A binder for this site on large ribosomal subunit protein uL5 from Neorickettsia has to cover a chemically mixed surface: strands bearing small hydrophobic and polar side chains, bordered by loops where charged and aromatic groups sit close together. The problem is to bury the nonpolar patches without stranding the polar groups between them.

The target sequence is MLESEYHKSALARVMKEVGVDSPVKAPRFEKVCLSVGLGGASSDSKLLASAVEDLSLIAGQKAVVTVAKKSISSFKLRKGFPVGCRVTLRKRRMFDFINRLLYMALPDQKDFKGFTMRNFDGHGNMAFGLTEHIVFPEVDFDKTYRIIGMNVVVVTTASTDQLARILLSCYGFPFRD

The starting design, a 74-residue minibinder, is MISREEARKVARELLEEAREKAKKEGFEKITPGQYILAWLDFAEQLQSAGVDPQEIFEIMQEVRREMEEEEKNQ

Backbone model:
Amino acid sequence: MLESEYHKSALARVMKEVGVDSPVKAPRFEKVCLSVGLGGASSDSKLLASAVEDLSLIAGQKAVVTVAKKSISSFKLRKGFPVGCRVTLRKRRMFDFINRLLYMALPDQKDFKGFTMRNFDGHGNMAFGLTEHIVFPEVDFDKTYRIIGMNVVVVTTASTDQLARILLSCYGFPFRD
Amino acid sequence: MISREEARKVARELLEEAREKAKKEGFEKITPGQYILAWLDFAEQLQSAGVDPQEIFEIMQEVRREMEEEEKNQ
Repeated sequence: MLESEYHKSALARVMKEVGVDSPVKAPRFEKVCLSVGLGGASSDSKLLASAVEDLSLIAGQKAVVTVAKKSISSFKLRKGFPVGCRVTLRKRRMFDFINRLLYMALPDQKDFKGFTMRNFDGHGNMAFGLTEHIVFPEVDFDKTYRIIGMNVVVVTTASTDQLARILLSCYGFPFRD
Repeated sequence: MISREEARKVARELLEEAREKAKKEGFEKITPGQYILAWLDFAEQLQSAGVDPQEIFEIMQEVRREMEEEEKNQ
């Protein structure tokens, strides 16, 4: 209900700014991917388990363990060994996370001054990092095993970064340029 | 721990792998899904090596721009 009215208002703004007359022509959010990389994940099972639990709490669905795709000797990283965890959010859970990100987590991020076009991948997707996952209220500072950084990727159906910026801006993402 | 130059080398390898995969699937460019996989794989591996998440995507963007400039000049 509330999510539906939020979408209707934001969608109307997107359509107007993009200049399309149909909702199906407007860019939309596809998914949000959250991930954490953990130094020592293969040797500290408690760290890995804690990170999976914390990320699952933030996401509202269970995160999965990820493994290294390449062996990198300078990292002491071997292909196939645990490197972190990841979760993909879609639909309602995605928008619930976006609201918490925009209105709870980002305001608590000291060094955050807004997004720029440098955050986009050239194909209409945006990525950024958070230094401390405790900016989310789901994580209890007193109970977490370790304060960890996390990575956020926002995937859209926009064909260009300019269209993606319009979409994100209409949904409340702060841009400083 | 890891140098920025080494991090850039890893980023390039991951993006080149994504480009190769796109070509095998009949695309001339990296698909959006393949970019996302490269971004996530890169971020997790560099973060595990101690790179600050705020720097990871800057490195990725630098490498992406370099690769695009090279394609433009071919």

All structures here are predicted, and every effect on binding is a judgment computed from the modelled interface, not a measurement. Each variant changes the best design so far, the parent, and is compared with it.

The first change is A49L, and the resulting binder is predicted to be about as tight as the parent. On binder helix 2, A49 rests against target F75. Leucine also reaches target L77, but binder L46 loses its hold on F75, so the gain may be offset. Alanine stays.

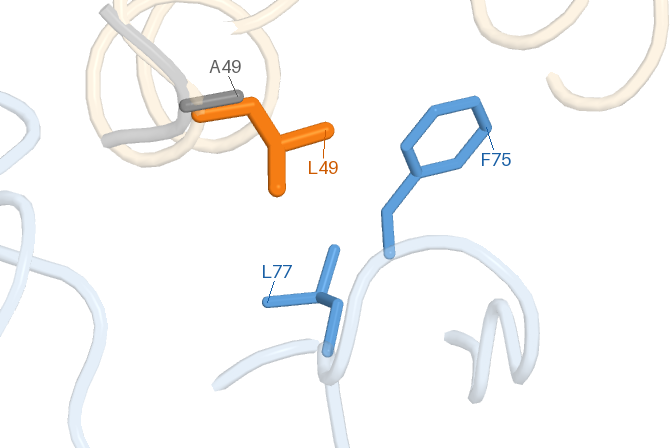
A49L beside target F75 and L77, with the old side chain gray, the new one orange and target residues blue. The close-ups each come from a single predicted structure, whose polar contacts are dashed; the text goes by what most predictions agree on, which may be fewer bonds.

Per the model, L46E/F57M probably impairs recognition of the target. The glutamate on helix 2 gives up leucine's packing on target F75 and only grazes I72, while the methionine on helix 3 keeps phenylalanine's partners, target A127, F128 and N151. A charge beside a hydrophobic patch is a plausible cost, though so is losing a rigid ring. Neither change is kept.

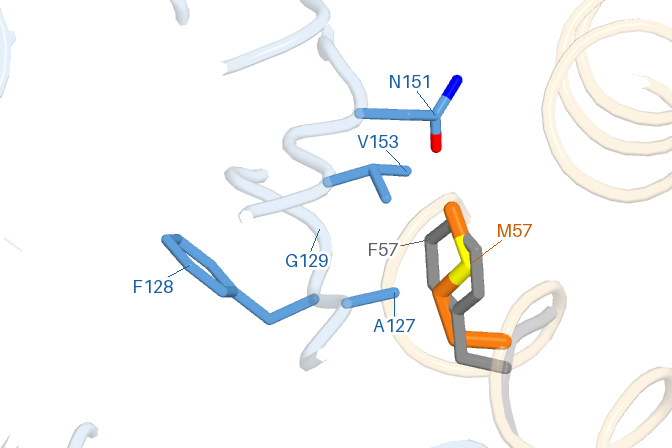
F57M with target A127, F128 and N151.

With I36D/S48A, predicted binding holds steady. Binder I36 packs on target N125, V153 and V155; aspartate keeps only V155 and sits near the like charge of D121. Alanine at 48 retains target L38, adds G37 and makes a backbone hydrogen bond with G39. These helix 2 changes may cancel, or both may be mild. The parent stands.

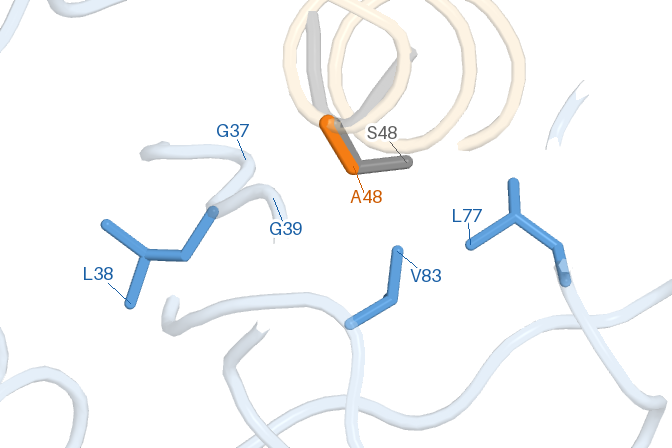
S48A against target G37, L38 and G39.

Under L14F/Y35L, computed affinity goes up. On helix 1, L14 has no steady contact, whereas phenylalanine reaches target K70, whose long aliphatic stem can support a ring. On helix 2, residue 35 shifts from target H123 to D121, and binder Q54 gains a hydrogen bond to target T131. The credit cannot be divided, and both changes enter the parent.

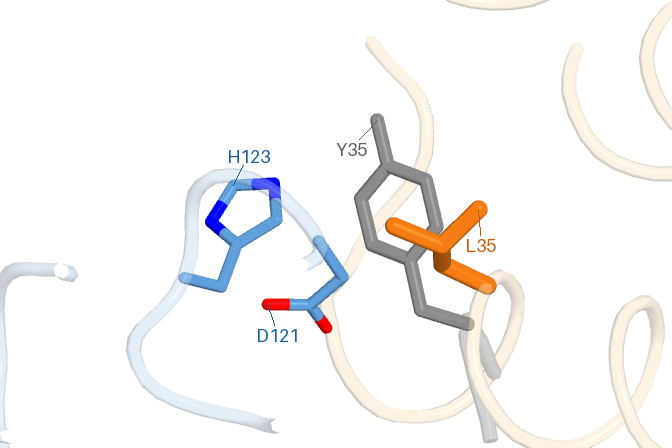
Y35L near target D121 and H123.

Next comes V10L, which yields a binder predicted to be tighter than the parent. Valine touches target I72 and F75, and leucine touches K70 and I72. Nearby, binder E6 gains a hydrogen bond to target S74, and binder E13 and F14 add packing on K70 and K69. The longer side chain seems to seat helix 1 better against this loop, and it is carried forward.

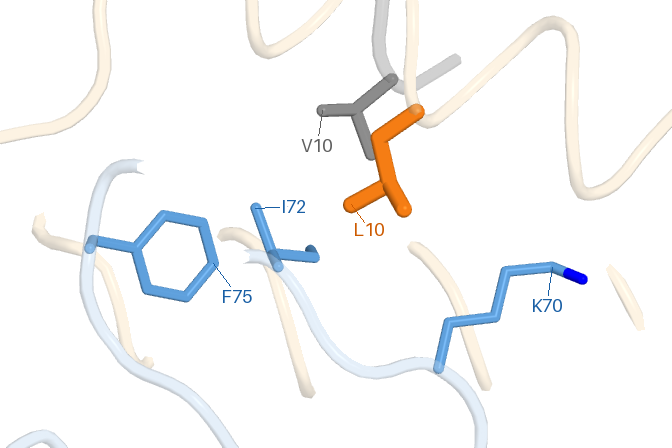
V10L among target K70, I72 and F75.

The model suggests that P32N/Q61F weakens recognition. Residue 32, on helix 2, trades packing on target H123 for a hydrogen bond to N125. On helix 3, Q61 gives up hydrogen bonds to the backbone of target R118 and F120, and the ring instead lies on N119, F120, D121 and A127. Binder W39 also loses target A127 and V153. The pair is dropped.

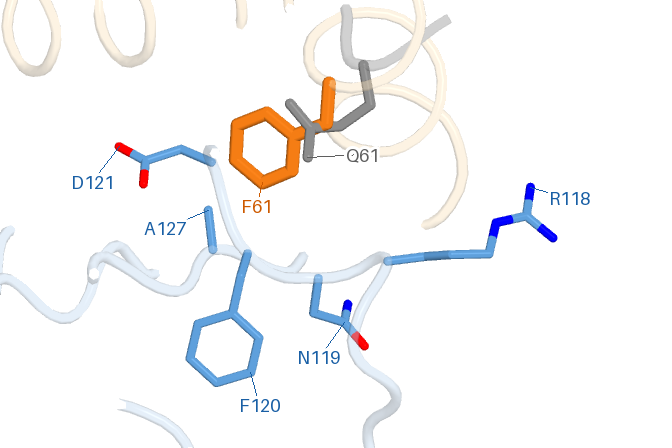
Q61F with target R118, N119, F120, D121 and A127.

With S48M/P53S, binding is expected to weaken. Methionine adds target L77 to the contact with L38. On helix 3, serine keeps target G129 and hydrogen bonds to N151, but loses proline's packing on G149 and M150. Proline's compact ring may suit this glycine-rich surface better, or methionine may be too bulky. The parent is unchanged.

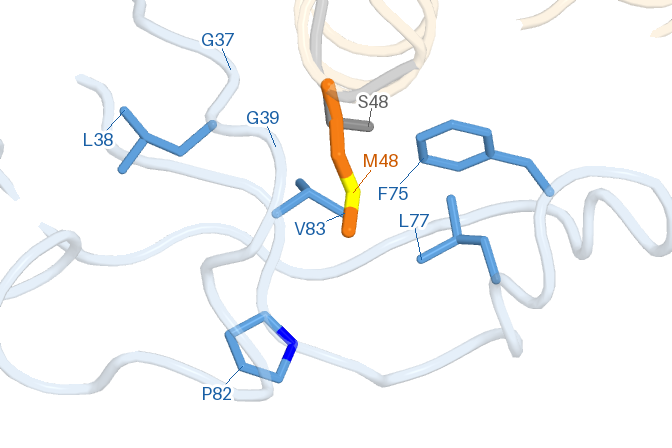
S48M near target L38 and L77.

Under Q61F alone, predicted affinity goes down. The ring again replaces two hydrogen bonds to the target backbone with packing on N119, F120, D121 and A127, while binder E13 and P32 lose packing on target K70 and H123. In this parent, the new surface apparently does not repay those losses, so glutamine stays.

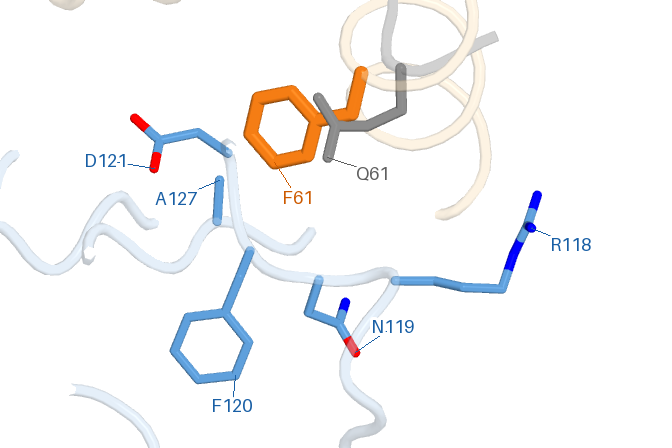
Q61F on its own, beside target R118, F120 and D121.

The variant I2V/I36N is predicted to be a much looser binder than the parent. Valine, near the binder's N terminus, still packs on target F75. Asparagine loses isoleucine's packing on target N125 and V155 and only brushes the strands. That loss is suspect, but aspartate was tolerated here alongside S48A, so polarity alone does not explain so large a drop. Both are discarded.

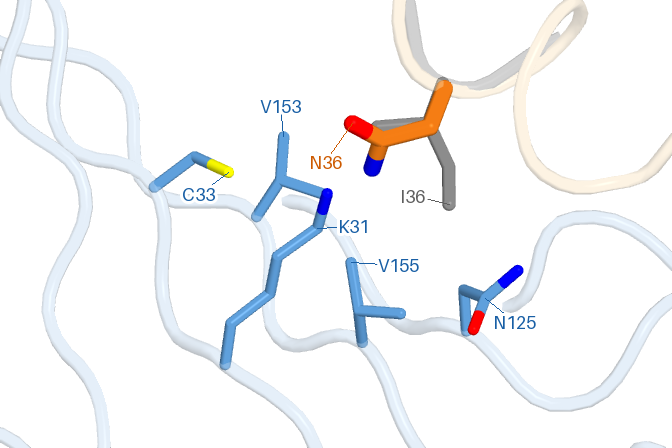
I36N facing target N125, V153 and V155.

Per the model, L37F/Q47L/F57Y probably impairs recognition severely. Residue 37 scarcely meets target R86 in either form, and tyrosine at 57 loses target V153 but hydrogen bonds to N151. On helix 2, Q47 hydrogen bonds to target N151 and the backbone of G37 and G149; leucine packs in the same place but can make none of those bonds. Covering polar groups without pairing them is the likeliest cost, though it is not isolated. None is kept.

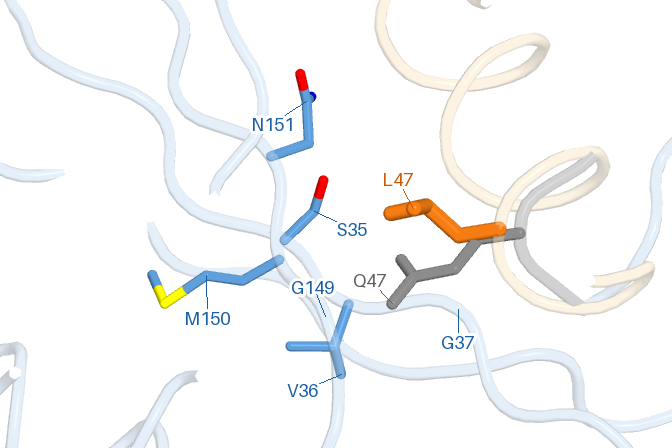
Q47L among target G37, G149 and N151.

With I2W/E44T, modelled binding weakens. Tryptophan finds no steady partner, forfeiting target F75. On helix 2, E44 hydrogen bonds to target T66 and forms a salt bridge with R86. The shorter, neutral threonine loses both, hydrogen bonding to S35 and touching V83 instead. Either loss could matter, and the parent stands.

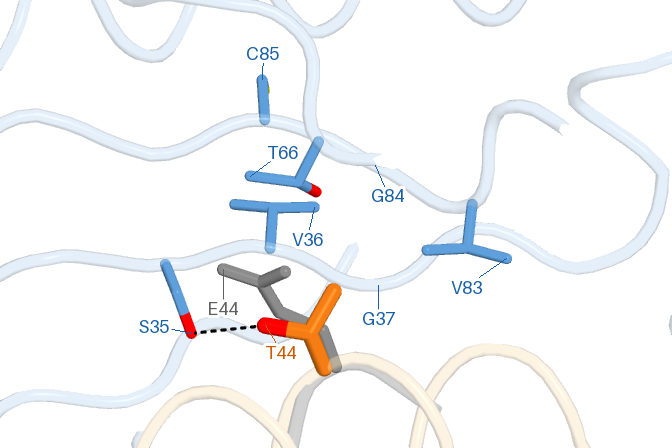
E44T near target S35, T66 and V83.

Under F14L/D41W, computed affinity falls sharply. Restoring leucine at 14 removes packing on target K69 and K70, and binder L10 and E13 lose packing on K70 too. On helix 2, D41 forms salt bridges with both target K69 and R86, which tryptophan hardly reaches. Weakening two holds on the same lysine-bearing loop may explain the size of the drop. Both changes are dropped.

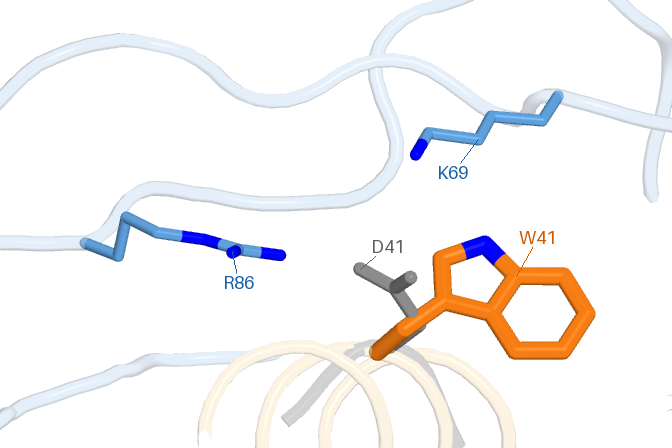
D41W with target K69 and R86.

The combination L35F/A49V/Q61F gives a binder predicted to be tighter than the parent. Residues 35 and 49 keep their partners, target D121 and F75, with larger side chains. F61 makes the same exchange as before, but now binder E58 and R64 form salt bridges with target R118 and D121. Since Q61F alone was unfavorable, its companions must matter, perhaps by adjusting how helix 3 sits. All three are carried forward.

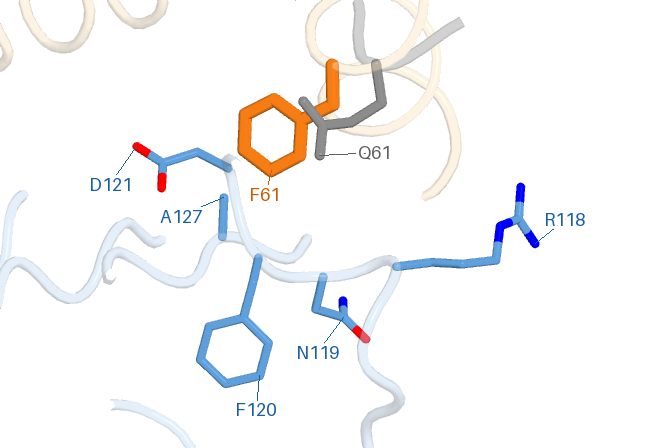
Q61F in the triple variant, with target R118, F120 and D121.

According to the model, Q45M/F61L probably weakens recognition. On helix 2, methionine adds packing on target I72 but cannot replace glutamine's hydrogen bonds to the backbone of K69 and K70. Leucine at 61 only skims the surface the ring covered, and the salt bridges from binder E58 and R64 disappear. Both are plausible costs, and neither change is kept.

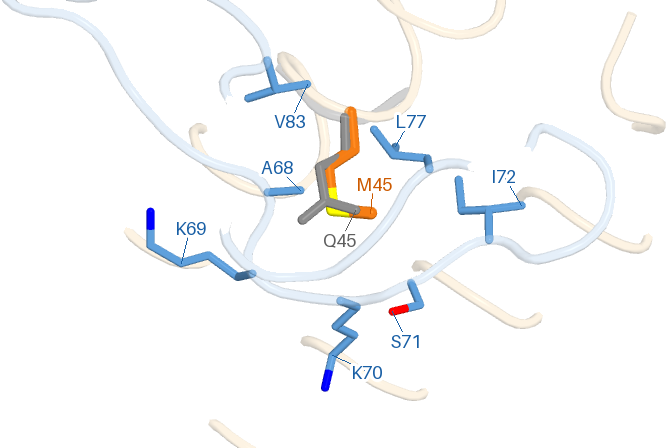
Q45M along target K69, K70, I72 and L77.

With E17Y/E58S, predicted binding weakens. Each change removes a salt bridge: E17 on helix 1 with target K70, and E58 on helix 3 with target R118. Tyrosine makes only glancing contacts and serine nothing steady, suggesting that at least one charge pair is useful. The glutamates stay.

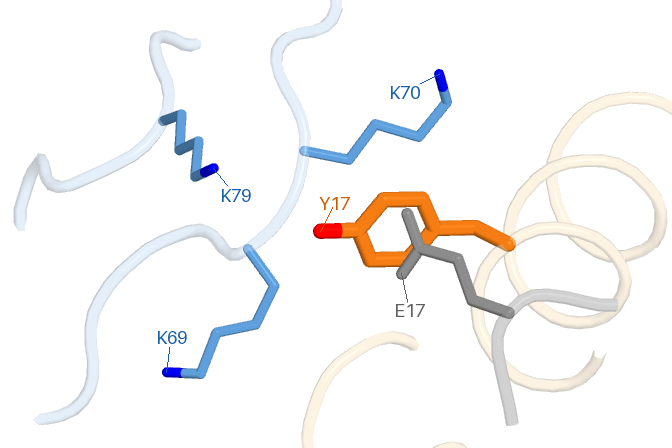
E17Y near target K69, K70 and K79.

Under F14M/W39L, computed affinity goes up. Methionine keeps target K70 but lets go of K69. On helix 2, leucine keeps V153 but gives up tryptophan's contacts with target A127 and N151, while binder F57 gains packing on N151. Relief of crowding near binder F57 and F61 is conceivable, but the contacts do not explain the gain. Both changes are kept.

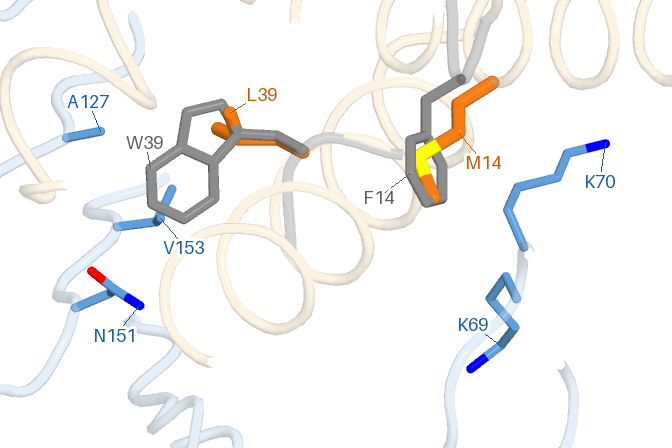
W39L and F14M with target K69, K70, A127, N151 and V153.

That variant is the best of the run, with a confidently modelled interface and predicted binding far better than the start. It differs from the starting design by V10L/L14M/Y35F/W39L/A49V/Q61F.

Its sequence is MISREEARKLAREMLEEAREKAKKEGFEKITPGQFILALLDFAEQLQSVGVDPQEIFEIMFEVRREMEEEEKNQ

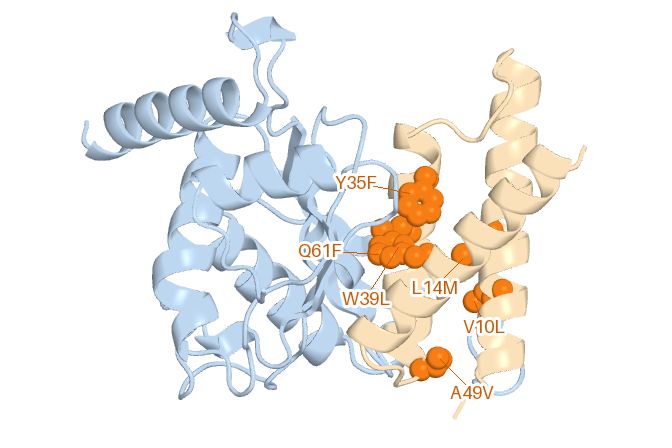
The final complex, with the target pale blue, the binder pale orange and side chains that differ from the start as orange spheres.

The predictions favor a binder that keeps a polar core on helix 2: acidic D41 and E44 facing target K69 and R86, and the amides of Q45 and Q47 pairing with the target backbone. At the margins, they favor glutamates at binder 17 and 58, opposite target K70 and R118. Every variant that removes one of these is predicted to be worse, although each also carries other changes.

Around that core, the predictions favor nonpolar side chains of the appropriate reach: leucine at 10, the one gain isolated to a single change, and methionine or phenylalanine at 14, both positions meeting target K70. The best design also places isoleucine at 2 and valine at 49 on target F75, and I36, L39, L40, P53 and F57 on the strands. Phenylalanine at 61, against target F120 and D121, is favored only in the company of F35 and V49. What the models discourage is trading paired charges or hydrogen bonds for bulk alone, and assuming that a bigger side chain or a broader contact makes a better interface.